The target is a predicted PIN-domain nuclease from Actinomycetes, a possible component of a toxin-antitoxin system. The site lay near the C-terminal end of the sequence used, where a largely hydrophobic helical face adjoins a short hairpin. The binder was a nanobody, numbered here sequentially along its chain.

Target: MRFLADKNISVRLCDHLRAAGHDAVHVDHVGLYDAGDADLLEHARFDQRVVVSAFTDFGLLLAAQRSYGPSVLLTREISVAPAAVLADYFLAHLDLVAHDLRQGAIVAFGAHGIRVRRLPLG

Starting nanobody: QVQLVESGGGLVQAGDSLRLSCAASGRISSIFFMAWFRQAPGKEREFVAAIQWIGGKTYYADSVRGRFTISKDNAKNTVNLRMNSLKSEDTAIYYCAALLRLPLSDDDDFFKAFYWGQGTQVTVSS

Co-folded model of the target and the binder:
Amino acid sequence: MRFLADKNISVRLCDHLRAAGHDAVHVDHVGLYDAGDADLLEHARFDQRVVVSAFTDFGLLLAAQRSYGPSVLLTREISVAPAAVLADYFLAHLDLVAHDLRQGAIVAFGAHGIRVRRLPLG
Amino acid sequence: QVQLVESGGGLVQAGDSLRLSCAASGRISSIFFMAWFRQAPGKEREFVAAIQWIGGKTYYADSVRGRFTISKDNAKNTVNLRMNSLKSEDTAIYYCAALLRLPLSDDDDFFKAFYWGQGTQVTVSS
Repeated sequence: MRFLADKNISVRLCDHLRAAGHDAVHVDHVGLYDAGDADLLEHARFDQRVVVSAFTDFGLLLAAQRSYGPSVLLTREISVAPAAVLADYFLAHLDLVAHDLRQGAIVAFGAHGIRVRRLPLG
Repeated sequence: QVQLVESGGGLVQAGDSLRLSCAASGRISSIFFMAWFRQAPGKEREFVAAIQWIGGKTYYADSVRGRFTISKDNAKNTVNLRMNSLKSEDTAIYYCAALLRLPLSDDDDFFKAFYWGQGTQVTVSS
């Protein structure tokens, strides 16, 4: 799967995702570390990447735009673990939501389970 | 629901070894990782070690790699932390944690992914 990691995701997490065979890039490595949230979403949509973020859910922006993409994967509340643990935990659940992420969704991995919000919102 | 009970903490001298144990009960079939964290006075809780419940892959913080060993006893549903070559900077309250597989759920806000034990004190005197 193709990912774009927000600045609040460690570069090491991207390294672990790539080691597992995914096409993951970090905003620091594609000149987007200063980008606002809307610019990040636009880049991810054009480059057909799922945005990965620990804190920013992008829901208000996606709802306001009535957008069908990009998909967003939130790793809230599980980001206290080291990158290697988080990557293996994340990858273990990815197949459960891969269809939703390909179709357009906000998916949250968190303390209350997996939550899926199909796009467009609103 | 998962319950976690730590044991094995105590006062030891630098260079000594200690073995911590964490017994899991309740809905243990949902456990994905078991882990140890620690918290020293005035510091944030930090990761020590983790083990995948199935498959047994292990993970260690850099500060403990080579000195600590995490292992699982399937018959007793326990996770052990063998701590060798203890240093004064290892002094902390050690917490057992369980991280559960995440269910696909649109409707149940009562699920909790993390469970914590009460902690056990480890004190290493020089």

Every structure and binding effect described here was computed, not measured.

At the start, the nanobody's CDR1, CDR2 and framework F47 covered the target's helical face around V85, D88 and Y89. CDR3 reached across to the hairpin, making backbone hydrogen bonds with target A111, H112 and I114.

The first trial was Y59->W + L102->Y. Its predicted status was affinity greatly diminished versus the starting design. In CDR2, Y59 had lain against target A84 and V85 and hydrogen-bonded to D88, while CDR3's L102 had nestled among target Y89, H93, F109 and I114. No reliable pose emerged, so crowding by the larger rings is only an inference.

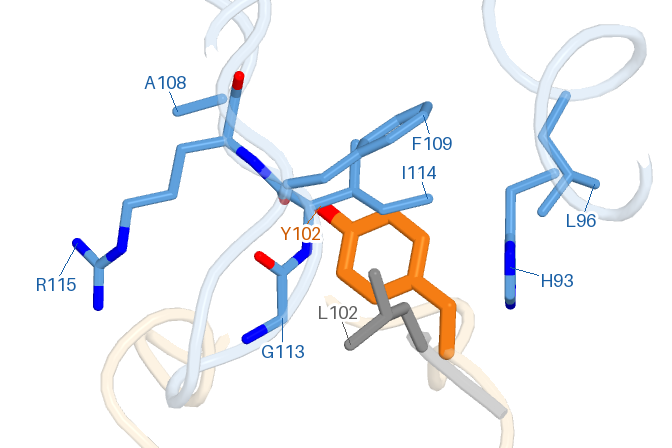
L102->Y overlaid on the earlier pose near target H93, F109 and I114, with the old side chain gray, the new one orange and target residues blue. Dashes in these pictures mark polar contacts in a single prediction; the discussion ignores those that don't recur across predictions.

The K57->R + L99->Q variant looked, in the model, like neither a better nor a worse binder than the current lead. Arginine preserved CDR2's salt bridge to target D88. In CDR3, glutamine kept the leucine's contact with target Y89 and added hydrogen bonds to I78, S79 and Y89. These may merely have repaid the cost of burying an amide.

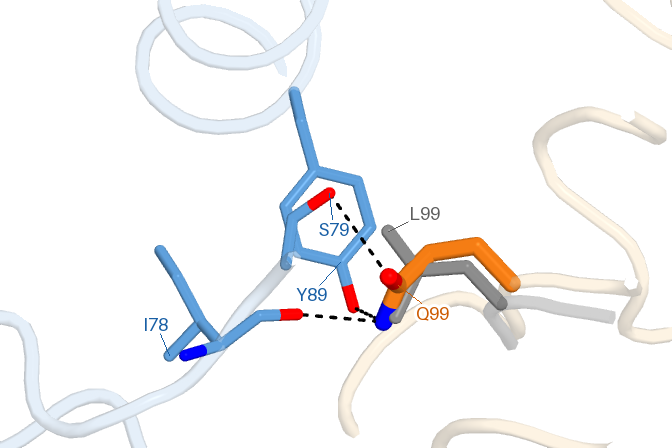
L99->Q with target I78, S79 and Y89.

With K112->L + F114->N, both in CDR3, predicted binding came out much weaker than for the current lead. The lysine had only grazed target A111, but the phenylalanine had rested on target I78. The variant could not be placed confidently; trading that hydrophobic contact for a small polar group is a plausible cause.

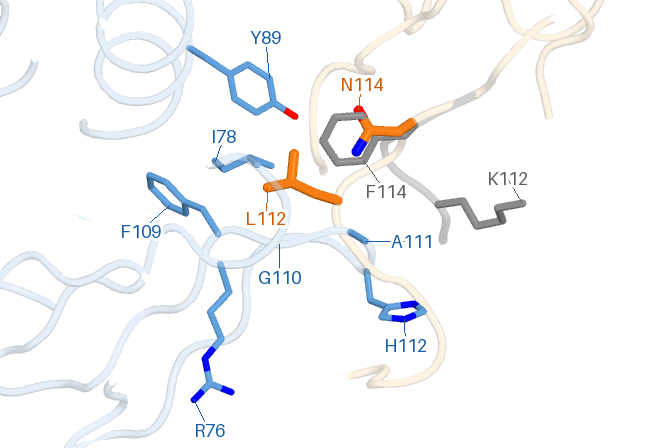
K112->L + F114->N overlaid on the earlier pose near target I78, Y89 and A111.

For I28->T + Q52->N, the computed status was affinity retained from the current lead. Position 28 in CDR1 made no steady contact either way, and shortening Q52 in CDR2 removed only a glancing touch on target D88. Both positions seemed peripheral.

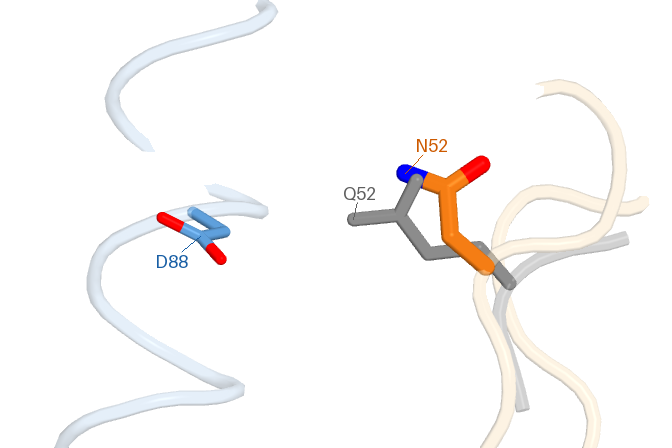
Q52->N with target D88.

The L102->Y + P103->V + D108->S + A113->L variant looked like a worse binder than the current lead in the prediction. The tyrosine held on to target H93 and I114 but lost the leucine's contacts with Y89 and F109. Binder L113 kept its backbone bond to target A111, and position 108 gave up only a marginal contact. More tellingly, binder positions 103 and 105 lost their backbone bonds to target I114, suggesting that CDR3 had peeled off the strand.

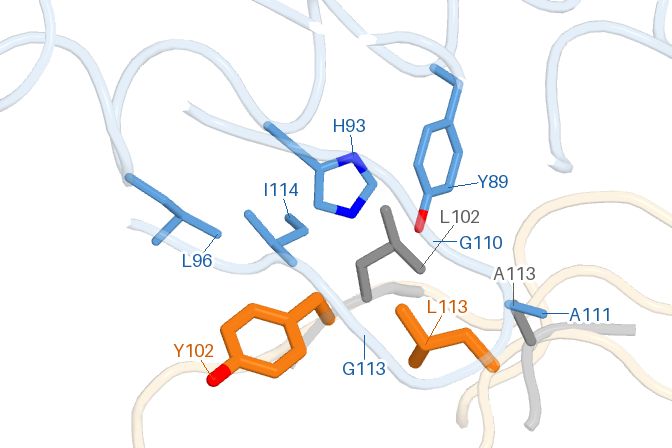
L102->Y + A113->L with target Y89, H93, A111 and I114.

With L102->F + F111->W, modelled binding came out far weaker than for the current lead. The leucine had sat between helix and hairpin, and binder F111 had lain over target H112 and G113. Enlarging both may have overfilled this region, though there was no trustworthy pose to show it.

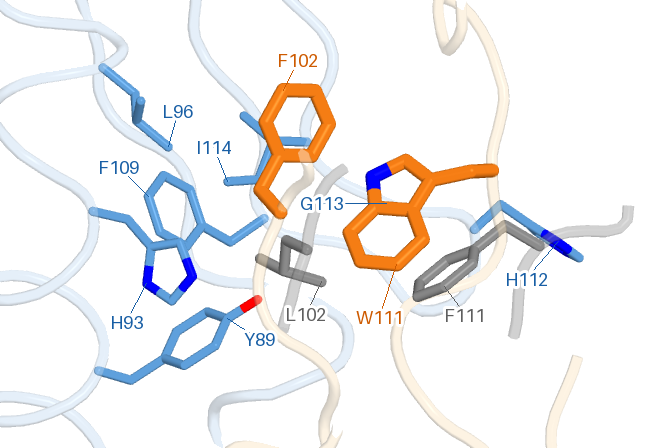
L102->F + F111->W with target Y89, H93, H112 and G113.

The predicted status of L99->F + S105->V was affinity improved over the current lead. Phenylalanine kept the contact with target Y89, now ring against ring. Valine retained the serine's backbone bond to target I114 and added side-chain contact with G113 and R115. A beta-branched residue suits strand geometry, although either substitution could have supplied the gain. Both were carried forward.

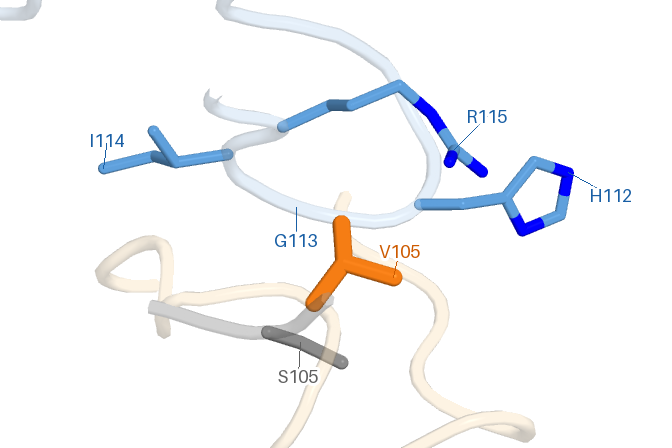
S105->V with target G113, I114 and R115.

The P103->R variant also looked like a better predicted binder than the current lead, and replaced it. Arginine made the same backbone bond to target I114 as proline, with no steady side-chain contact. Elsewhere, binder F114 gained target G110 and binder L102 lost target G113. These small shifts do not explain the improvement.

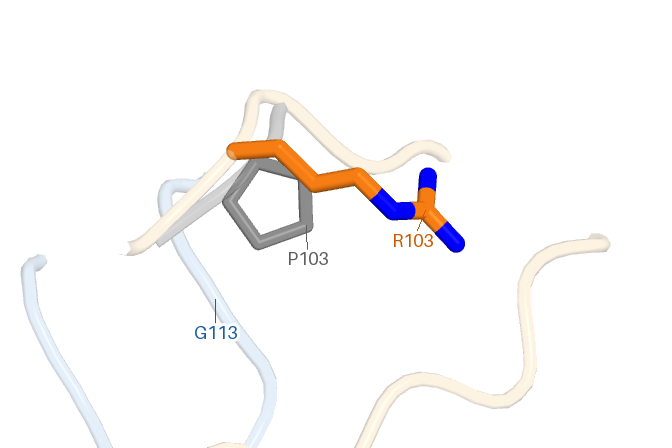
P103->R with target G113.

With F32->S + L102->V + V105->L + A113->S, computed binding came out much weaker than for the current lead, and the pose was unresolved. CDR1's F32 had covered target Y89 and A92, while the other positions had contacted the hairpin. Shrinking both F32 and L102 probably stripped hydrophobic cover from the helix, but no substitution was isolated.

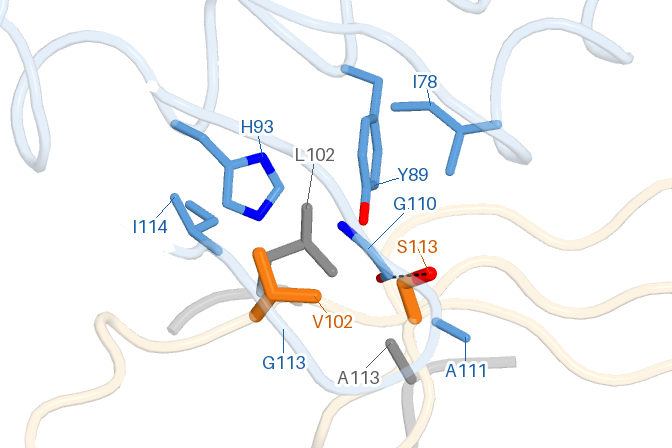
L102->V + A113->S with target Y89, H93, A111 and I114.

For F32->M + L100->V + L104->I + A113->S, the modelled status was affinity improved over the current lead. Methionine kept target Y89 and exchanged A92 for H93, and valine preserved the backbone bond to Y89. Where leucine had touched only target I114, isoleucine also reached L96, V97 and V116, a well-matched aliphatic patch. Serine added hydrogen bonds to the backbone of target G110, A111 and G113, which alanine's methyl could not offer. All four were kept, with the credit undivided.

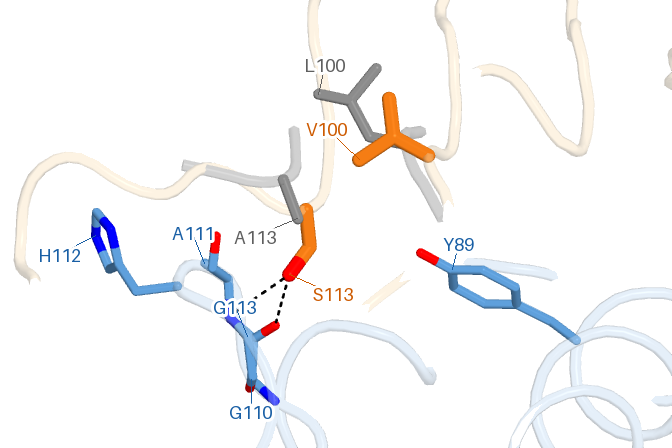
A113->S + L100->V with target Y89, G110, A111 and G113.

The L102->Y + R103->S variant looked, by prediction, like a far worse binder than the current lead. Yet tyrosine kept the leucine's contacts, reached target I78 and hydrogen-bonded to the backbone of F109 and G110, while serine retained the bond to I114. Binder I104 lost target V97, and binder D106 its backbone bond to target R115. The ring may have displaced its neighbours, but the contacts hardly account for so large a drop.

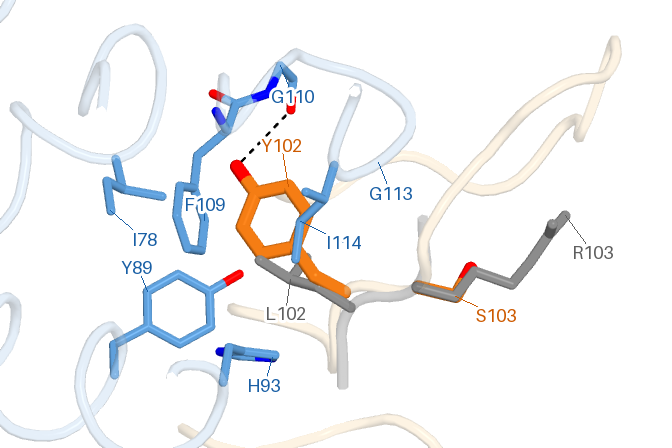
L102->Y + R103->S with target I78, Y89, F109 and I114.

With F99->W + F111->Y + K112->V + F114->I, predicted binding came out far weaker than for the current lead. Binder F99 had contacted target V80, A81 and Y89, and binder F111 and F114 had flanked the hairpin turn, with K112 scarcely involved. Reshaping three interface rings at once perhaps spoiled the fit; no dependable pose was found.

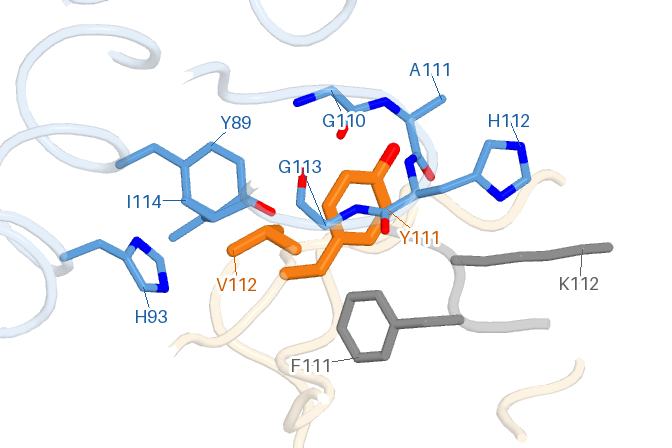
F111->Y + K112->V overlaid on the earlier pose near target A111, H112 and G113.

The computed status of A50->R + Y59->L + D108->G + S113->E was affinity sharply diminished versus the current lead, again without a credible pose. Binder D108 had made no steady contact. However, arginine introduced bulk and charge near target V85, leucine could not replace Y59's hydrogen bond to target D88, and glutamate lacked the serine hydroxyl that had engaged the turn. Any of these could have mattered.

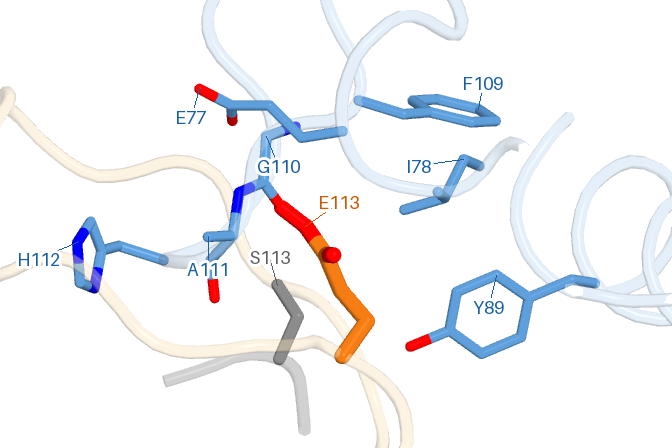
S113->E with target G110, A111 and H112.

The M32->K + Q52->R variant looked like a worse binder than the current lead in the model. Lysine kept the methionine's contact with target Y89 but lost H93. Arginine turned a fleeting touch on target D88 into a salt bridge, but binder K57 lost its own, so the new charge apparently just competed for the same carboxylate.

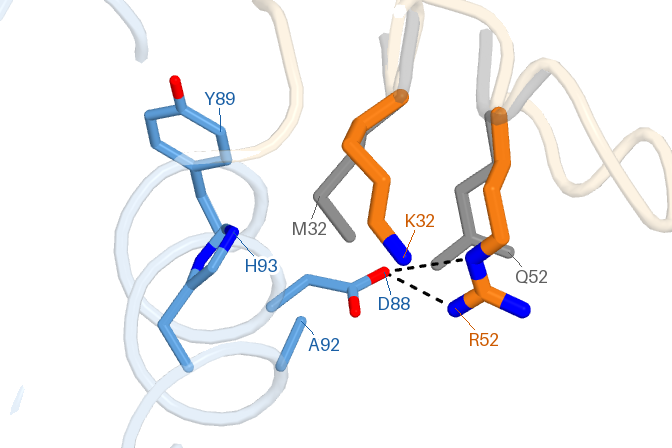
M32->K + Q52->R with target D88, Y89 and H93.

With M32->K + F114->V, predicted binding came out weaker than for the current lead. Lysine again gave up target H93. Valine still touched target I78 but lacked the ring's reach to E77 and A111, and binder F99 slipped off target V80 and A81. Reduced hydrophobic cover seems the likely reason.

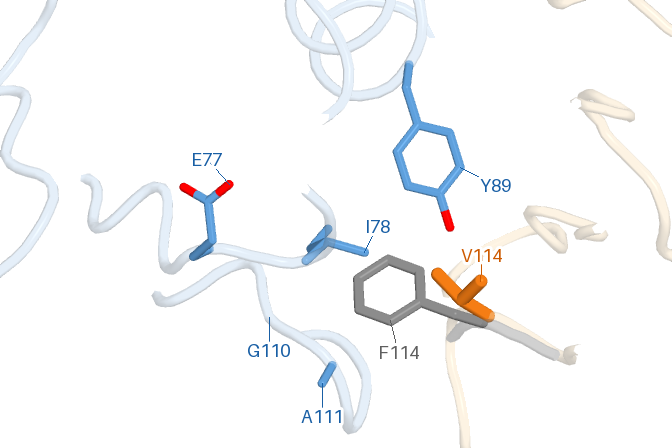
F114->V with target E77, I78 and A111.

The best design overall therefore carried F32->M + L99->F + L100->V + P103->R + L104->I + S105->V + A113->S. It was predicted to bind far better than the start, with a confidently modelled interface.

Final nanobody: QVQLVESGGGLVQAGDSLRLSCAASGRISSIMFMAWFRQAPGKEREFVAAIQWIGGKTYYADSVRGRFTISKDNAKNTVNLRMNSLKSEDTAIYYCAAFVRLRIVDDDDFFKSFYWGQGTQVTVSS

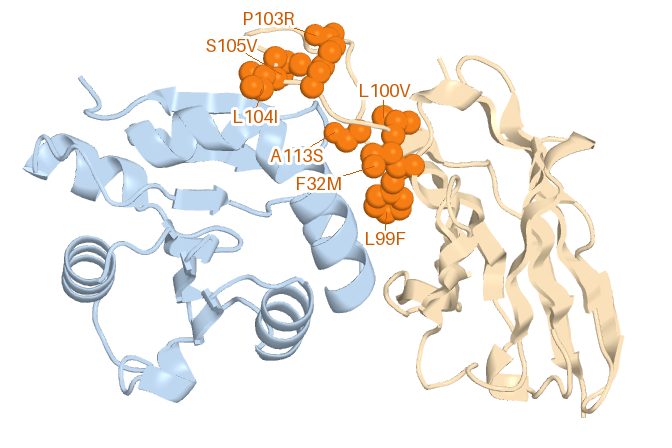
The final complex, with the target pale blue, the nanobody pale orange and side chains that differ from the start as orange spheres.

The predictions favor hydrophobic cover around target V85 and Y89, supplied by binder M32, F33, F47 and F99, with binder K57 and Y59 satisfying target D88. They also favor a CDR3 whose backbone pairs with target I114, with arginine rather than proline at binder 103 and branched aliphatics at 104 and 105. Around the hairpin turn, the best design had a small hydrogen-bond donor at binder 113 and phenylalanines at 111 and 114.

Leucine appears the safest choice at binder 102: every variant with tyrosine, phenylalanine or valine there was predicted to bind worse, though each carried other substitutions. With the same caveat, the predictions argue against lysine or serine at binder 32, smaller residues at 114, replacing Y59 or F111, and a second positive charge competing for target D88.